Mutating a nanobody against a Dyadobacter protein

The target was a Por secretion system C-terminal sorting domain-containing protein from Dyadobacter.

Target sequence: MKYLYALLFTALFWSCNNPPEIEAEPVLTLVTYPNPSRELIRIYVKNDIQAQFTLQIFDPEGEVVYEGSVPEGDPTNDFVISVTDFGTGAFHAVLRMNGSVYTKKFMVL

Starting nanobody sequence: QLQLVESGGGLVQAGGSMRLSCAASRNINNYIFGWHRQAPGKQRELVAKIEREDTDYADSVKGRFTISRDNTKNTVYLQMNSLKVEDTAVYYCAAKRRYVPDPYWGQGTQVTVSS

Predicted starting complex, target first:
């Protein structure tokens, strides 16, 4: 009889301790601005654990116009990049981090 | 991907002139170009660089070599005048974007300057 109540309480605590995964913040892992860009693009990477990542930017023809790598443990996560020699059109920022790929499109005028 | 093909190398007498060409497979307007050379037993060294209209040269070739580009032909040139025996090397064309660390390389062309 005593152990039946303990099981009920642990089940309730599990429900309270494991709320639905809440993605309450509209925080994106890869953020690019402004869109459109004329002179620069700023790229922010949400990287709380300071994982290794790579960042590339591709032009409208699929050519790489930016390539950078940040090693594990490096706090660098904010990039200001001149786009004045990129050409115009639709560009893609591609982040590879923790086995995942994140992509953001932005326009250069 | 960008491909680069050098041409124009060969045998030349000291004091002579030679022009190298680097033909690119794509539009080159926003690329930084360099000519490098590697003499036997030596490390590859930058000889000339062009970014837009800005040129830069190794001290050993200043006043003798001129880098230029023709964006309509997607071609970069190295005019080499007053050649010396020590200019003997394989000459390589290289191209890169400002924010891309690794350049594209051509296959190289041999320049031999005989006395």
């Amino acid at each position: 009889m005593k152990y039946l109540y303990a099981l009920l309480f642990t089940a309730l605590f599990w429900s309270c301790n494991n709320p639905p995964e809440i993605e309450a913040e509209p925080v994106l892992t890869l953020v690019t601005y402004p869109n459109p860009s004329r002179e620069l693009i700023r790229i922010y990477v949400k990287n709380d654990i300071q994982a290794q990542f790579t960042l590339q930017i591709f032009d409208p023809e699929g050519e790489v116009v930016y390539e950078g790598s940040v090693p594990e443990g490096d706090p660098t996560n904010d990039f200001v990049i001149s786009v004045t020699d990129f050409g115009t059109g639709a560009f893609h920022a591609v982040l590879r981090m923790n086995g995942s790929v994140y992509t953001k499109k932005f326009m250069v005028l | 991907q960008l491909q680069l093909v050098e041409s124009g190398g060969g045998l030349v007498q000291a004091g002579g002139s030679m022009r190298l060409s680097c033909a690119a497979s794509r539009n080159i307007n926003n690329y930084i170009f360099g000519w490098h050379r590697q003499a036997p037993g030596k490390q590859r060294e930058l000889v000339a660089k062009i970014e837009r209209e800005d040129t830069d040269y190794a001290d050993s070739v200043k006043g003798r070599f001129t880098i230029s580009r023709d964006n309509t032909k997607n071609t970069v040139y190295l005019q080499m005048n007053s050649l010396k025996v020590e200019d003997t090397a394989v000459y390589y064309c290289a191209a890169k974007r400002r924010y891309v660390p690794d350049p594209y390389w051509g296959q190289g062309t041999q320049v031999t300057v005989s006395s």

Nothing was measured in the laboratory; all structures and binding effects were predicted by computation.

Round 1 tested Arg97His in CDR3 of the starting nanobody, the first parent. The arginine lay against target Val65 and hydrogen-bonded to the backbone of target Asp85. The mutant came out far behind in the prediction and was discarded. It could not be placed reliably on the target, perhaps because histidine, shorter and mostly uncharged, lacked arginine's reach and attraction to acidic neighbors.

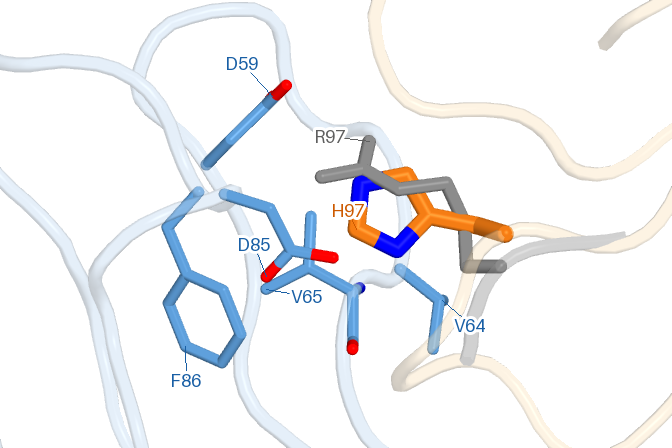
Arg97His overlaid on the parent's pose, with the old side chain gray, the new one orange, and target residues including Asp59, Val65 and Asp85 blue. Throughout, dashed lines are the polar contacts of just the one model drawn; the text follows the consensus of the predictions, so the two can differ.

Round 2 introduced Asn30Arg in CDR1, where the asparagine rested on target Asp85 and hydrogen-bonded to its backbone. The prediction was essentially unchanged, and the parent stayed. The arginine leaned on target Phe86 instead, and binder Arg26 settled against target Glu63, while binder Tyr99 lost its hydrogen bond to the backbone of target Ser82. Gains and losses may have canceled.

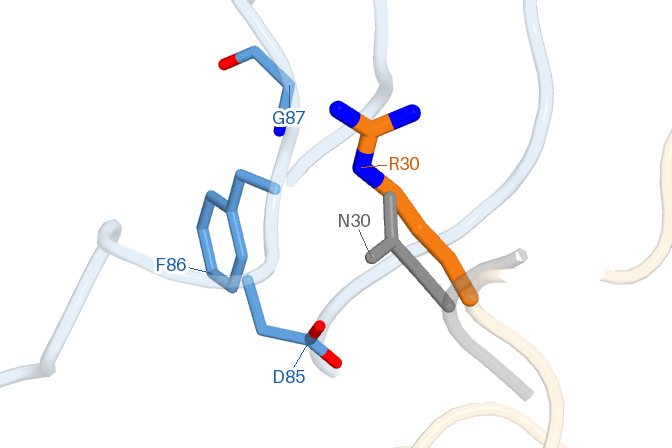
Asn30Arg beside target Asp85, Phe86 and Gly87.

In round 3, Pro101Lys replaced a CDR3 proline that sat against target Glu67. This was a predicted gain, and the mutant became the parent. The lysine only grazed Glu67, but salt bridges appeared from binder Arg26 to target Asp59 and from binder Arg97 to target Glu63, against which binder Tyr31 now packed. The benefit was probably indirect, coming from a freer loop or from extra positive charge near an acidic surface.

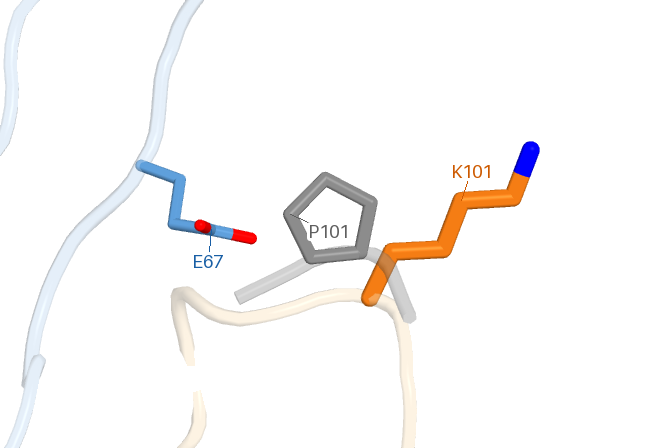
Pro101Lys beside target Glu67.

Round 4 made Lys96Gln, at a CDR3 position with no persistent target contact. The mutation was computed to be unfavorable and was dropped. Glutamine made no lasting contact either, so the contacts did not explain the result, although the loss of positive charge may have mattered.

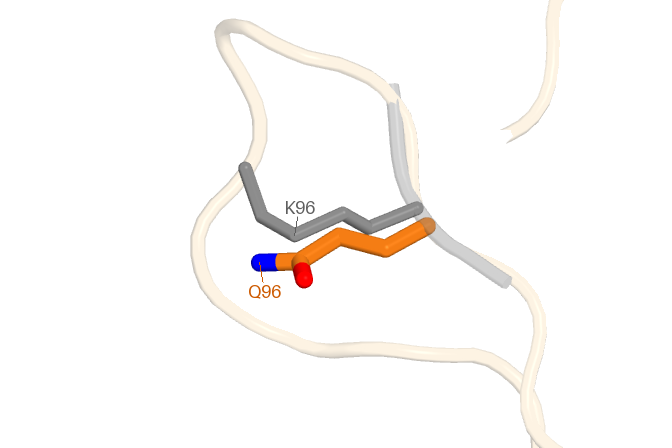
Lys96Gln, with no target residue near enough to draw.

Round 5 tried Arg97Glu. In the current parent, this arginine formed salt bridges with target Asp59 and Glu63 and lay against target Val65. A large predicted loss followed, and the parent was retained. No dependable binding arrangement emerged, plausibly because glutamate would repel the carboxylates that arginine had attracted.

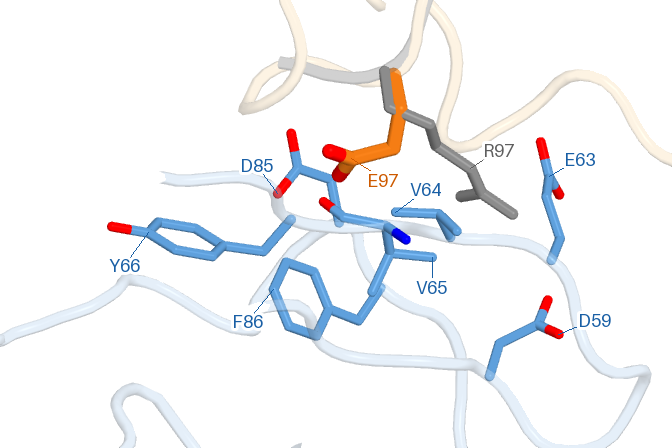
Arg97Glu overlaid on the parent's pose, near target Asp59, Glu63 and Val65.

Val100Asn, in round 6, altered a CDR3 valine nestled against target Val64, Val65, Tyr66 and Glu67. The mutant was far inferior by the score and was set aside. Its position on the target became uncertain. Asparagine is close to valine in size, but its amide prefers water or hydrogen-bond partners and probably suited this partly nonpolar patch poorly.

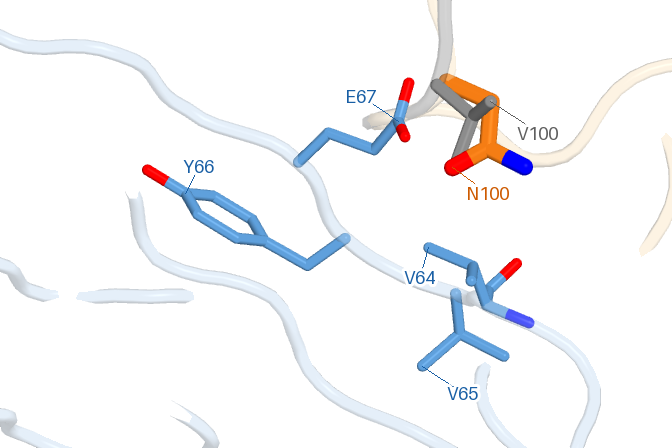
Val100Asn overlaid on the parent's pose, with target Val64, Val65, Tyr66 and Glu67.

Round 7 examined Phe33Met in CDR1, where the phenylalanine had no regular contact with the target. The mutant finished about level with the parent in the prediction and was not adopted. Methionine also stayed out of the interface, suggesting that either hydrophobic side chain could serve here.

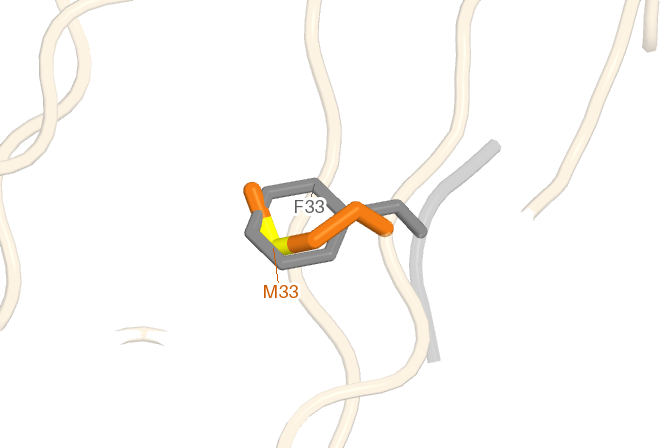
Phe33Met, with no target residue within drawing distance.

Round 8 brought Tyr99Lys in CDR3. The tyrosine packed among target Tyr66, Ile81 and Phe86 and hydrogen-bonded to the backbone of target Ser82, while its own backbone bonded to that of target Glu67. The change was computed to be strongly unfavorable and was rejected. The model found no convincing placement for the mutant. Lysine could in principle keep the backbone pairing, so the likelier problem was replacing a broad aromatic ring with a flexible, charged chain among hydrophobic neighbors.

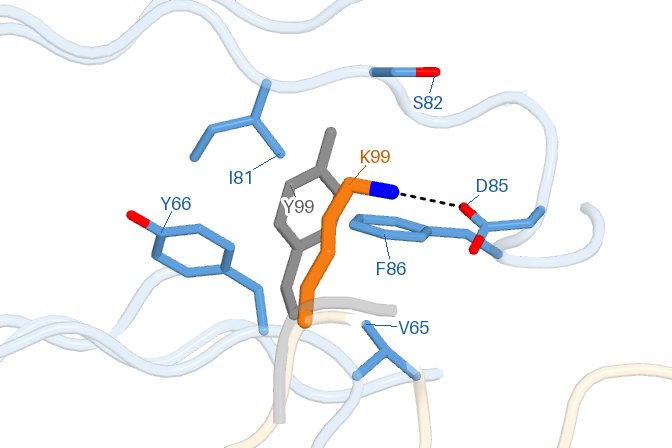
Tyr99Lys among target residues including Tyr66, Ile81, Ser82 and Phe86.

In round 9, Arg97Trp exchanged the arginine that bridged target Asp59 and Glu63 and touched target Val65. The mutant fell far behind in the prediction, leaving the parent in place. Its binding mode was unresolved. Tryptophan offered ample packing surface, but a rigid, neutral ring apparently could not stand in for a charged group on a flexible stem.

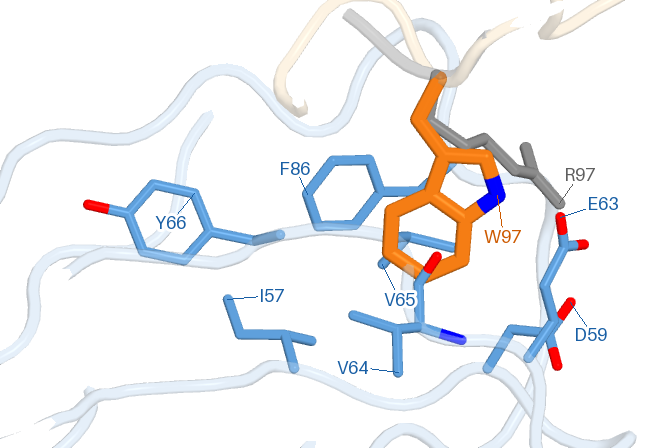
Arg97Trp overlaid on the parent's pose, near target Ile57, Asp59, Glu63 and Val65.

Round 10 moved one position along CDR3 with Arg98Trp, replacing an arginine that formed a salt bridge with target Asp85. The predicted loss was large, and the mutation was not kept. No trustworthy complex was obtained. The missing charge pair, the bulky ring, or both could have been responsible.

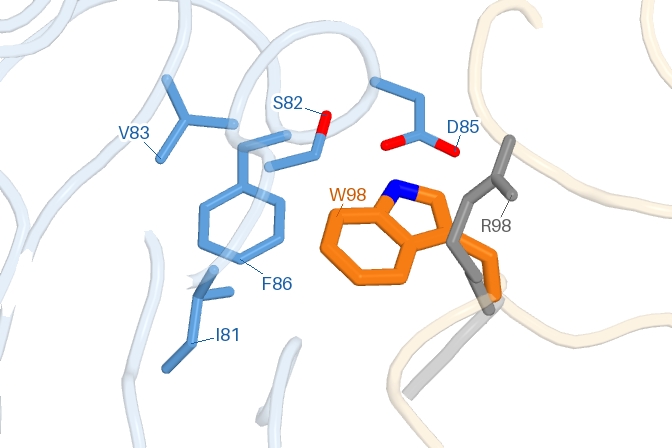
Arg98Trp overlaid on the parent's pose, near target Ile81, Ser82, Asp85 and Phe86.

Round 11 tested Glu51Arg in CDR2, where the glutamate made no sustained target contact. The mutant came out ahead in the prediction and became the parent, carrying Glu51Arg + Pro101Lys. The new arginine formed a salt bridge with target Asp85, as did neighboring binder Arg52. Reversing the charge likely turned repulsion from that aspartate into attraction.

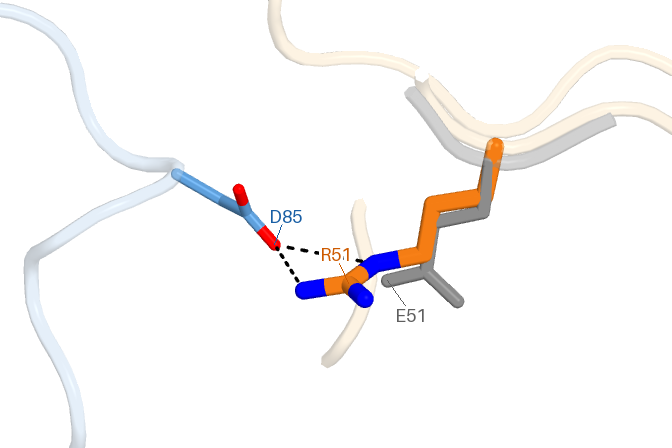
Glu51Arg beside target Asp85.

In round 12, Tyr31Pro changed a CDR1 tyrosine that hydrogen-bonded to target Glu63 and packed against it. The mutant was markedly inferior by the score and was discarded. Proline had no stable target contact. Binder Leu2 gained a backbone hydrogen bond to Glu63, and binder Asn29 and Asn30 made new contacts with target Asp85, but the salt bridges from binder Arg52 to Asp85 and from binder Arg97 to target Asp59 disappeared. Besides removing the ring and hydroxyl, proline may have reshaped the loop.

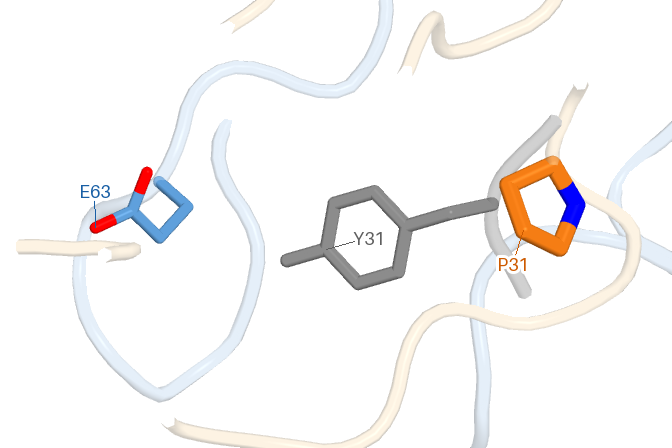
Tyr31Pro beside target Glu63.

Round 13 introduced Asn30Tyr, replacing the CDR1 asparagine that still rested on target Asp85. The result was a large predicted gain, and the mutation joined the parent. Tyrosine lay against target Phe86 and Gly87, and binder Arg97 gained a hydrogen bond to the Phe86 backbone, although binder Arg52 lost its salt bridge with Asp85. Arginine at position 30 had also reached Phe86, without benefit, so the advantage probably lay in how a flat aromatic ring covered this loop, where glycine leaves the backbone accessible.

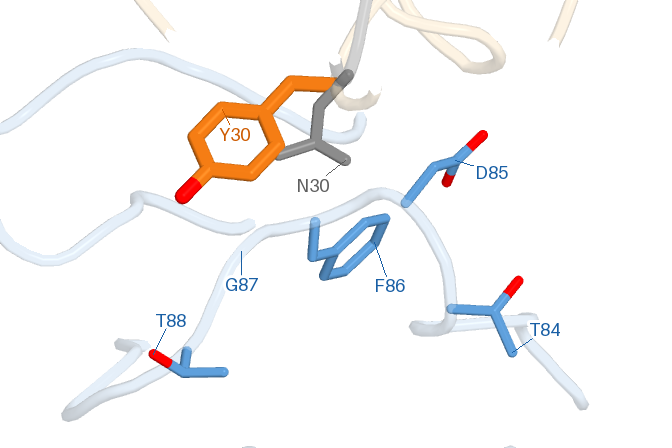
Asn30Tyr beside target residues Thr84 through Thr88.

Round 14 made Arg97Leu. By now the arginine paired with target Asp59 and Glu63, packed against target Glu63 and Val65, and hydrogen-bonded to the backbone of target Asp85 and Phe86. The mutation was computed to be highly unfavorable, and the parent stood. The mutant had no well-defined position on the target. Leucine could mimic arginine's hydrocarbon stem but not its guanidinium tip, the likely essential feature that histidine, glutamate and tryptophan had also lacked.

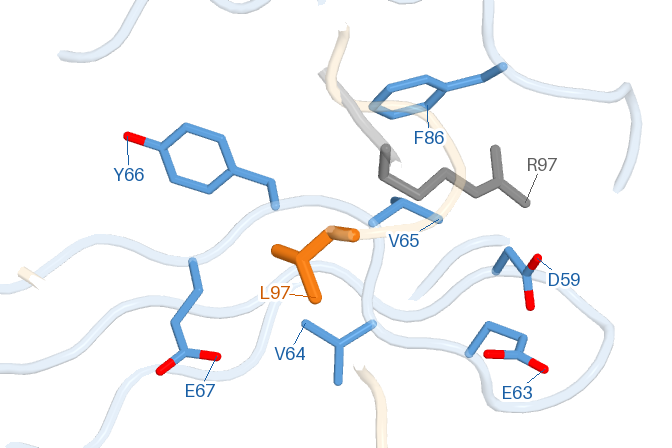
Arg97Leu among target residues including Asp59, Glu63, Val65 and Phe86.

Arg52Leu, in round 15, replaced a CDR2 arginine that hydrogen-bonded to the backbone of target Thr84. Mutant and parent were comparable by the score, so the arginine stayed. Leucine made no lasting target contact, which suggested that the hydrogen bond contributed little and that not every positive charge mattered equally.

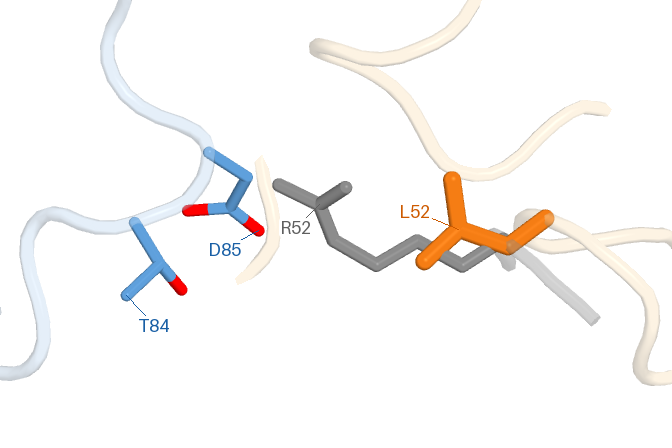
Arg52Leu beside target Thr84 and Asp85.

Round 16 tried Tyr31Glu, at the tyrosine that still lay against target Glu63 and hydrogen-bonded to it. This mutant came out far behind in the prediction and was dropped. Glutamate did not engage the target, and binder Arg97 lost its hold on Glu63 and on the backbone of target Asp85. New contacts from binder Tyr30 and Arg52 to Asp85 did not compensate. Charge repulsion may have contributed, but since proline here had also disturbed Arg97, the tyrosine probably helped organize the contacts around Glu63.

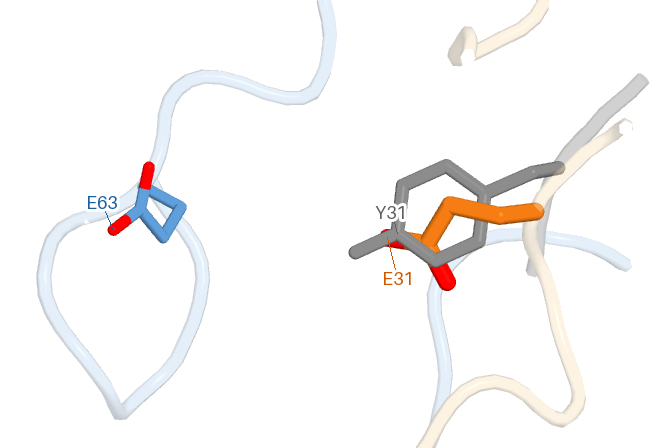
Tyr31Glu beside target Glu63.

The best design was Asn30Tyr + Glu51Arg + Pro101Lys, which was far superior to the starting nanobody by the score and had a confidently predicted interface.

Final sequence: QLQLVESGGGLVQAGGSMRLSCAASRNINYYIFGWHRQAPGKQRELVAKIRREDTDYADSVKGRFTISRDNTKNTVYLQMNSLKVEDTAVYYCAAKRRYVKDPYWGQGTQVTVSS

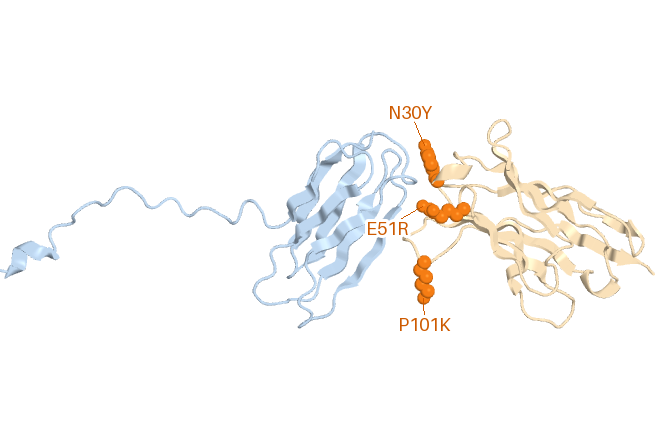
The final complex, with the target pale blue, the binder pale orange, and side chains that differ from the start as orange spheres.

Overall, the predictions favored a binder that met this target's acidic loops with positive charge and its nonpolar patches with aromatic or aliphatic side chains. In CDR3, they called for arginine at position 97 to pair with target Asp59 and Glu63, tyrosine at 99 among target Tyr66, Ile81 and Phe86, and a compact hydrophobe such as valine at 100. They also preferred arginine to tryptophan at 98, lysine to glutamine at 96, and lysine to proline at 101.

Outside CDR3, the predictions favored tyrosine at 30 over target Phe86 and Gly87, tyrosine at 31 against target Glu63, and arginine at 51 facing target Asp85. Binder Arg26, paired with target Asp59, Glu61 and Glu63, and binder Tyr104, bonded to Glu63, also belonged to the modelled interface but were never varied. Positions 33 and 52 tolerated the substitutions tried. The changes to avoid, by these predictions, were acidic side chains facing the target's carboxylates, polar or charged replacements at 99 and 100, proline at 31, and the removal of Arg97.